Designing a minibinder against a GntR-type helix-turn-helix protein

A lone tyrosine stands out in the site considered here, on an HTH GntR-type domain-containing protein. It sits on a strand near a leucine, an isoleucine and a proline, while a neighboring helix contributes glutamates. All structures and binding effects described here come from calculation, with nothing measured at the bench.

The target sequence is: MYIEIDETSRVPVYLQLANQMIHHIAEGNVVPYDQLPSGRAFAKSLQINMHTVNKAYHYLEEKQLILVQPKSGAIIHPDALKAATKVEREDLISRLKPIIDEAKCKQLDVADLLKLIEKGEG

The 65-residue binder starts as: MEELLAKMAKLAKEISKKQQEYEQWLAENPNASEEEKREQEREIPILKDEFWKLFEEYKKLKAAQ

Backbone model:
Amino acid sequence: MYIEIDETSRVPVYLQLANQMIHHIAEGNVVPYDQLPSGRAFAKSLQINMHTVNKAYHYLEEKQLILVQPKSGAIIHPDALKAATKVEREDLISRLKPIIDEAKCKQLDVADLLKLIEKGEG
Amino acid sequence: MEELLAKMAKLAKEISKKQQEYEQWLAENPNASEEEKREQEREIPILKDEFWKLFEEYKKLKAAQ
Repeated sequence: MYIEIDETSRVPVYLQLANQMIHHIAEGNVVPYDQLPSGRAFAKSLQINMHTVNKAYHYLEEKQLILVQPKSGAIIHPDALKAATKVEREDLISRLKPIIDEAKCKQLDVADLLKLIEKGEG
Repeated sequence: MEELLAKMAKLAKEISKKQQEYEQWLAENPNASEEEKREQEREIPILKDEFWKLFEEYKKLKAAQ
């Protein structure tokens, strides 16, 4: 799984890691039941703080995208690719709406924006 | 193999449900002691231990393919 960390970004490193892992799950590059490295092993591989990896894993577990076992690492959650619950859908919509509204203020065509994201801006 | 995957999926769903219930409880009890928190979440590590035992069995079966 390819992960690229930018220490100069305004985005916290744990969120950069989490978002790229979400992307790999969404694209099918990792699938339910796949095993993830321990926080220590992954931190060593990425040359970042172990607490940062643990924070990213916690973030992902809260979204039910992974299942964490403290001594054994984590797996991709069996339900990671299941249809969103009503609550999950409402949460995603509420987080997207401010972004969509800002795009409209800046005269961006929302459909074109989504096409750019699908072509590799994400 | 089918039965093993079904058991794992059921446990994962139960763990997720217990985690969500615990998070709701934490929001309703912001001043709870560490002892109260530990008691409230006590089932989660038990269910996780069961899940991981099944996952080790799953890995063995998958490696034999």

The binder meets the target with two helices. Each round mutates the parent sequence, meaning the best design so far, and is compared with it.

What does A12Q do in the binder's first helix? Predicted binding is much weaker, and the parent sequence stays. Ala12 rests against the target's Pro78, whereas the glutamine variant has no reliable docked arrangement. The likely explanation is that the helix lies too close to this target loop to admit a long side chain.

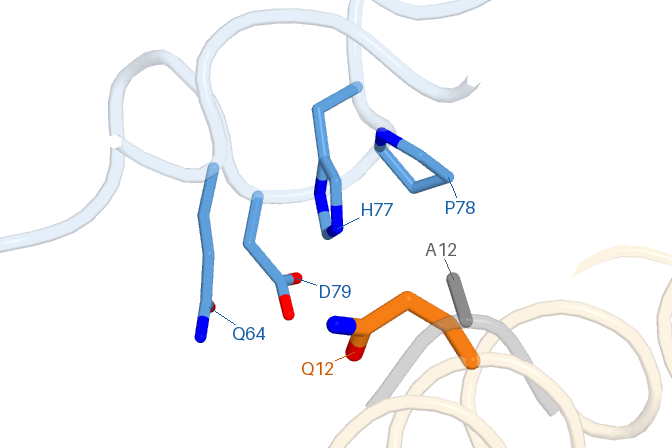
A12Q is shown near target Gln64, His77, Pro78 and Asp79, with the old side chain gray, the new one orange and target residues blue. Here and below, any dashes link polar atoms that lie close in one sampled model; the description keeps to bonds found in a majority of the models.

How does K48T, in the second helix, fare? The calculation strongly disfavors it, so it is dropped. Lys48 forms a salt bridge with target Glu61 and a hydrogen bond to the backbone of target Val68. Threonine is short and uncharged, probably unable to replace either, and the variant cannot be placed with confidence.

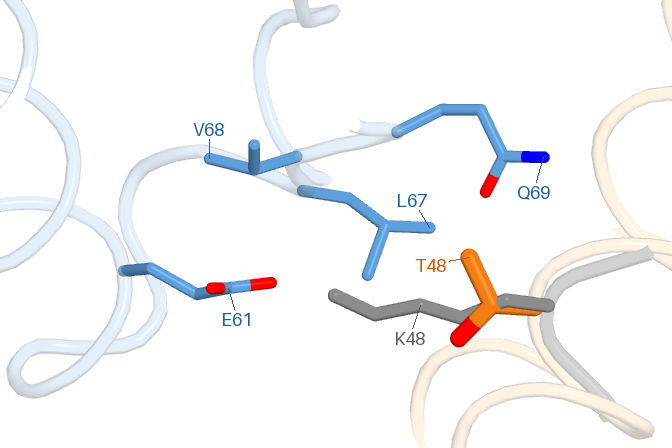
K48T is overlaid on the earlier design's pose, with target Glu61, Leu67, Val68 and Gln69.

What happens when F51W and K59Y enter the second helix together? The pair is predicted to impair binding severely and is discarded. Phe51 lies on the target's hydrophobic Leu67, Ile75 and Pro78, and Lys59 hydrogen-bonds to target Gln35. With both replaced by bulky rings, the docking becomes uncertain, and this round cannot separate their effects.

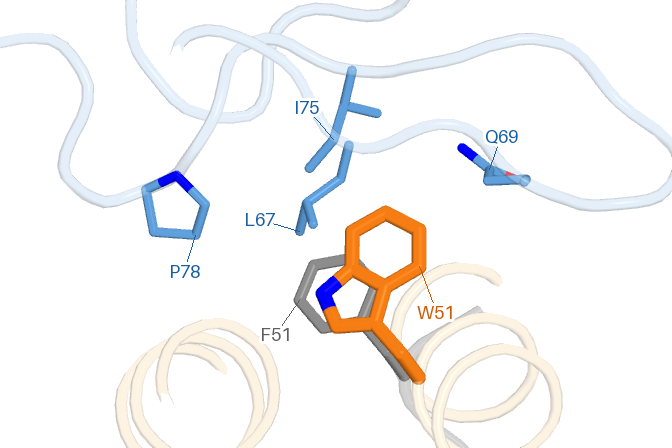
F51W appears beside target Leu67, Gln69, Ile75 and Pro78.

And K59R by itself? Predicted binding is essentially unchanged, so lysine stays. Arginine keeps the positive charge but only grazes target Gln35, which suggests that the lysine's hydrogen bond there contributes little.

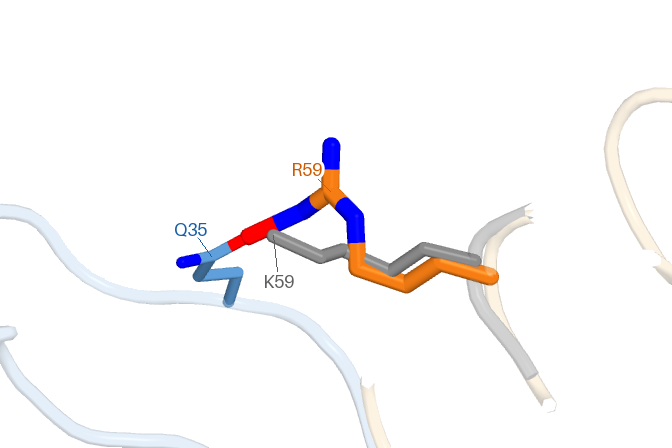
K59R is drawn with target Gln35.

What is the effect of F55M, one turn earlier on that helix? It is predicted to destabilize the complex and is not kept. Phe55 covers target Gln35 and Ile75, while methionine touches only Ile75. The binder's Trp52 also loses its hydrogen bond to target Gln69. A flat ring seems to cover this stretch of strand better than a flexible chain.

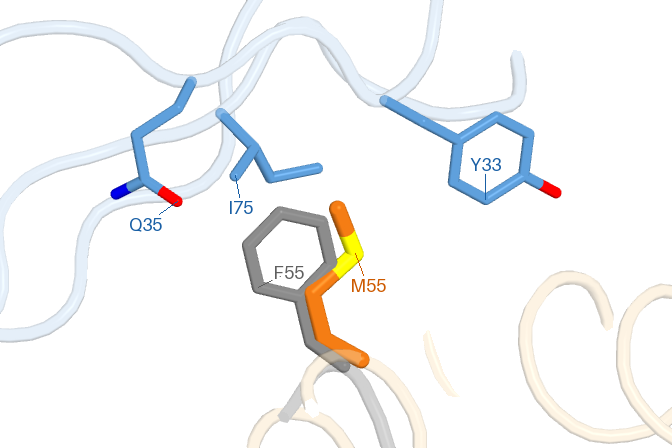
F55M is shown with target Tyr33, Gln35 and Ile75.

How do M8W and A9F fare together in the first helix? Predicted binding is far weaker, and both are set aside. Met8 leans on target Tyr33, and Ala9 just brushes Tyr33 and Pro78. The variant finds no dependable position on the target. Crowding is plausible, though either ring could be responsible.

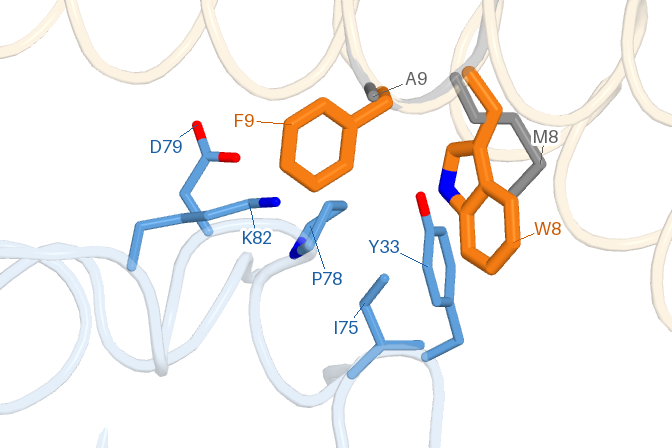
A9F and M8W are overlaid on the earlier design's pose, near target Tyr33, Ile75, Pro78, Asp79 and Lys82.

What follows from W52F in the second helix? The calculation favors it, and it joins the parent sequence. Trp52 hydrogen-bonds to target Gln69 and lies against Gln69, Ala74 and Ile75. Phenylalanine gives up the bond and Ala74, keeps its packing on Gln69 and Ile75, and adds Leu67 and Val68. The binder's Phe55 also reaches target Tyr33. The smaller ring apparently settles better onto the hydrophobic strands, outweighing the lost bond.

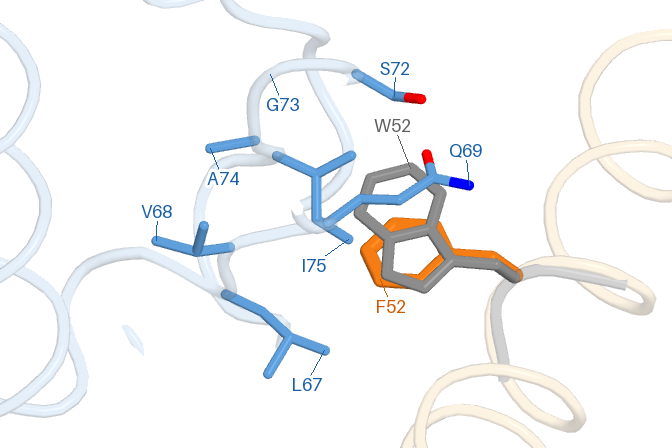
W52F is drawn with target Leu67, Val68, Gln69, Ser72, Gly73, Ala74 and Ile75.

What does the charge reversal E23K do in the first helix? Predicted binding is stronger, so this mutation is carried forward too. Glu23 puts a negative charge close to the target's equally negative Glu62. Lysine makes no lasting contact in this model, so the gain probably comes from removing repulsion.

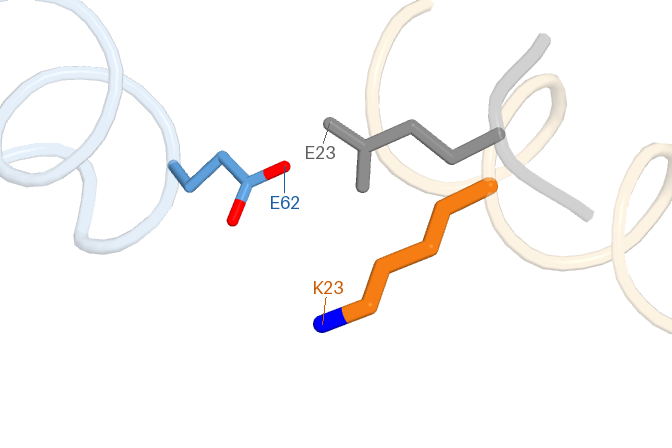
E23K appears with target Glu62.

How about Q20N, a turn away? The calculation shows no real preference, and Gln20 remains. Both amides merely skim target Gln64, so shortening the side chain changes little.

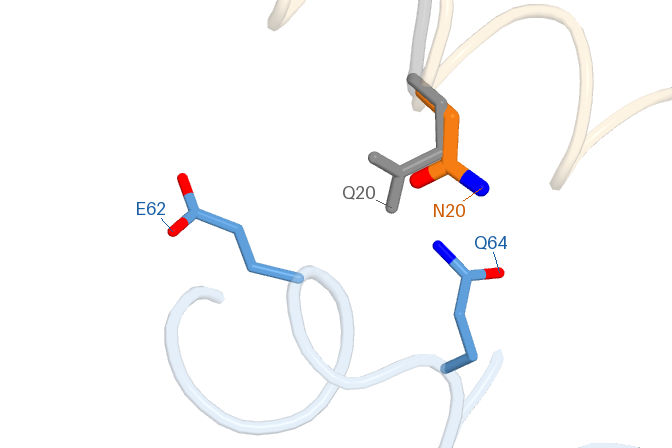
Q20N is shown near target Glu62 and Gln64.

What comes of combining F52Y and F55V? They are predicted to destabilize the complex greatly, and neither is retained. Tyr52 hydrogen-bonds to the backbone of target Leu67 and Ile75 and still lies on Gln69, but loses phenylalanine's packing on Leu67, Val68 and Ile75. Val55 leaves target Tyr33 and hardly reaches Gln35 or Ile75, while the binder's Phe51 comes off Pro78. Elsewhere, Lys59 meets target Gln35 and the Leu5 backbone bonds to Tyr33. New polar contacts seem a poor trade for hydrophobic coverage, though the blame cannot be divided between the mutations.

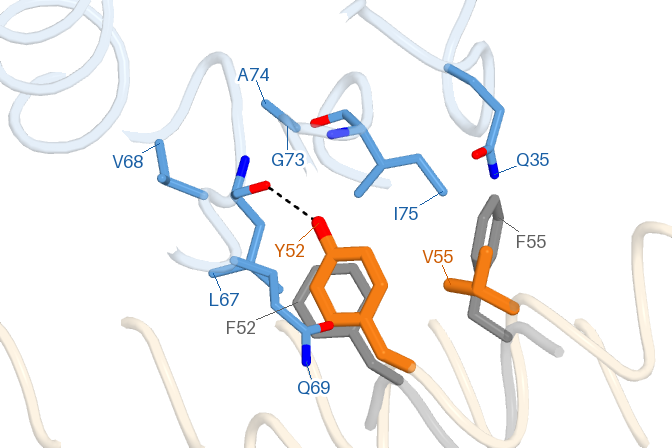
F52Y and F55V are drawn with target Gln35, Leu67, Val68, Gln69, Gly73, Ala74 and Ile75.

Where do S16Q and Q19Y in the first helix lead? Predicted binding is weaker, leaving the parent sequence in place. Gln16 still touches target Gln64 but lacks serine's hydrogen bond to His77. Tyr19 gives up glutamine's bond to target Glu61 and only brushes Glu62. Either loss could matter, as neither larger side chain offers much in return.

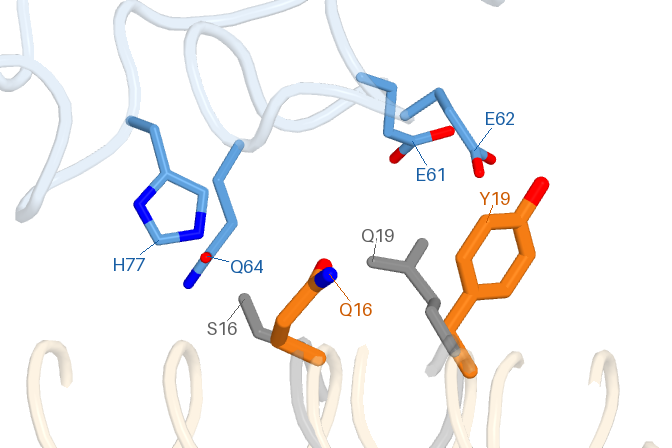
S16Q and Q19Y appear with target Glu61, Glu62, Gln64 and His77.

What does F51Q do on its own? It is heavily disfavored by the calculation and goes no further. Glutamine retains contact with target Leu67 but loses Ile75 and Pro78. The binder's Phe52 shifts off Leu67, Val68 and Ile75 and onto Pro70, Phe55 meets Gln69, and the Leu5 backbone again bonds to Tyr33. Phe51 thus appears both to cover the hydrophobic patch and to keep its neighbors in register.

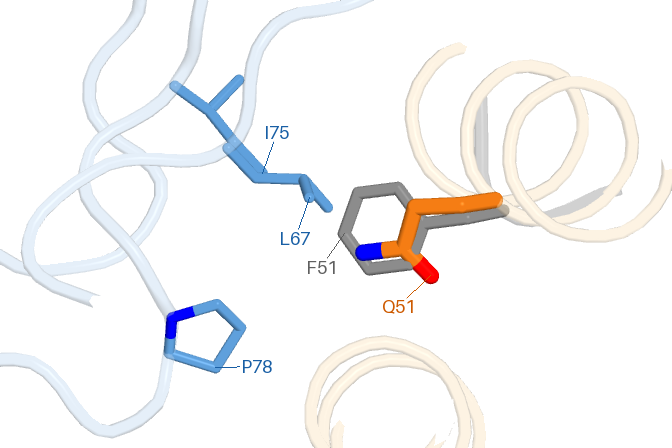
F51Q is shown with target Leu67, Ile75 and Pro78.

What if A12G and F52A are made together? Binding is predicted to suffer badly, and the pair is rejected. The mutations remove the methyl group facing target Pro78 and the ring lying across Leu67, Val68, Gln69 and Ile75, and no trustworthy complex emerges. Lost packing is a likely cause, and glycine may also loosen the helix, but their shares are unknown.

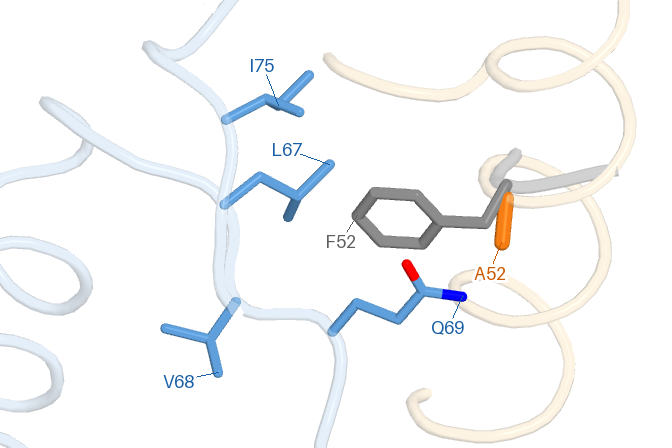
F52A is overlaid on the earlier design's pose, with target Leu67, Val68, Gln69 and Ile75.

How does K13R fare alongside F51W? The combination is predicted to impair binding and is not adopted. Lys13 scarcely meets target Asp79, whereas arginine lies against it and forms a salt bridge. Trp51 keeps the contacts with target Leu67, Ile75 and Pro78 and adds Tyr33, but the binder's Ile15 loses Leu67. The larger ring may displace Ile15, although these mostly added contacts do not clearly explain the result.

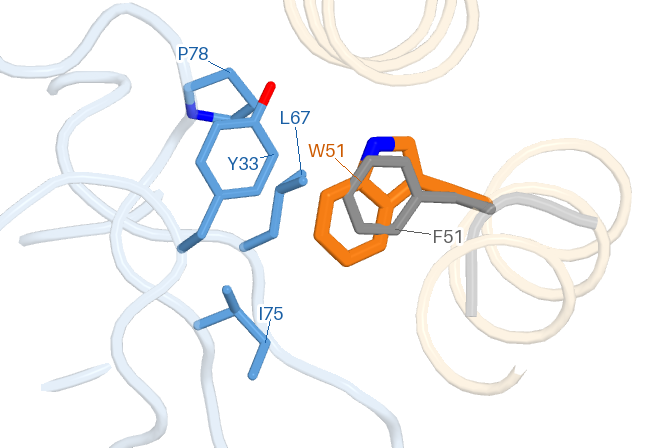
F51W is drawn with target Tyr33, Leu67, Ile75 and Pro78.

What about K13N with Q19I, both in the first helix? They are predicted to stabilize the complex, and both enter the parent sequence. Where lysine only grazes target Asp79, Asn13 hydrogen-bonds to Asp79 and Gln64. Ile19 trades glutamine's hydrogen bond to target Glu61 for packing against it. The binder's Ala12 now touches target His77 and bonds to it through the backbone, and Gln20 bonds to the backbone of Glu62. The helix seems to sit more snugly, with the credit belonging to the pair.

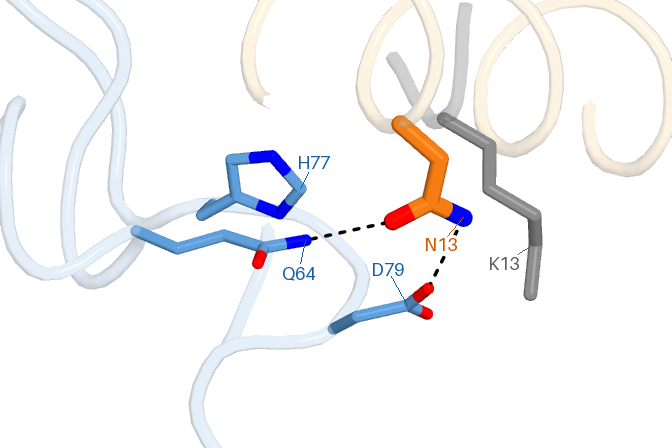
K13N appears with target Gln64, His77 and Asp79.

What results from F51M with Y58L? Predicted binding is much weaker, and the parent sequence stands. Met51 holds on to target Leu67 and Pro78 but loses Ile75, while Leu58 touches Tyr33 as the tyrosine does. The binder's Phe55 leaves Tyr33 and Asn13 loses its bond to Gln64, although the Leu5 backbone bonds to Tyr33 once more. The aromatic rings may brace the wider interface, but neither mutation is tested alone.

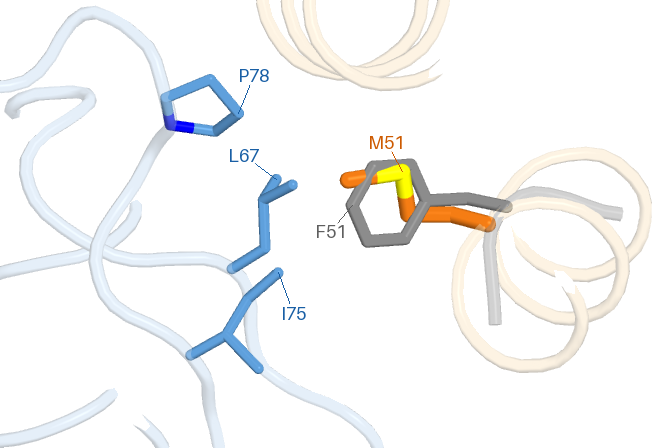
F51M is shown with target Leu67, Ile75 and Pro78.

The best design overall carries W52F, E23K, K13N and Q19I. Its predicted binding is far stronger than that of the start, and its interface is modelled with confidence. In this complex, Lys23 also packs against target Glu62 and forms a salt bridge with it.

The final sequence is: MEELLAKMAKLANEISKKIQEYKQWLAENPNASEEEKREQEREIPILKDEFFKLFEEYKKLKAAQ

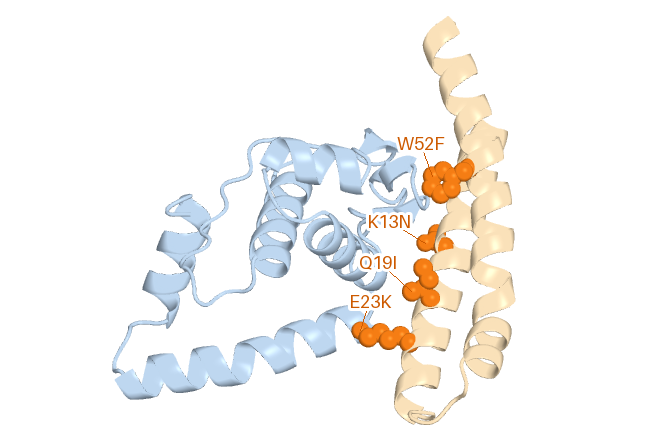
The whole final complex shows the target in pale blue and the binder in pale orange, with side chains that differ from the start as orange spheres.

The predictions favor a binder that covers target Leu67, Val68, Ile75 and Pro78 with phenylalanines at positions 51 and 52, supported by Ile15. Phe55 extends that cover toward target Tyr33, which Leu5, Met8 and Tyr58 also surround. At the acidic edge, they favor lysine at 48 for target Glu61 and lysine over glutamate at 23, near Glu62. Along the target's loops, the preferred side chains are compact: alanine at 12, serine at 16, and asparagine at 13 in combination with isoleucine at 19. The tested alternatives at 20 and 59 make little difference.

The calculations argue against a long side chain at 12, paired bulky rings at 8 and 9, and negative charge facing target Glu62. Every variant that replaces Phe51 or Phe55 is disfavored, and extra hydrogen bonds do not appear to repay lost packing on the hydrophobic strands.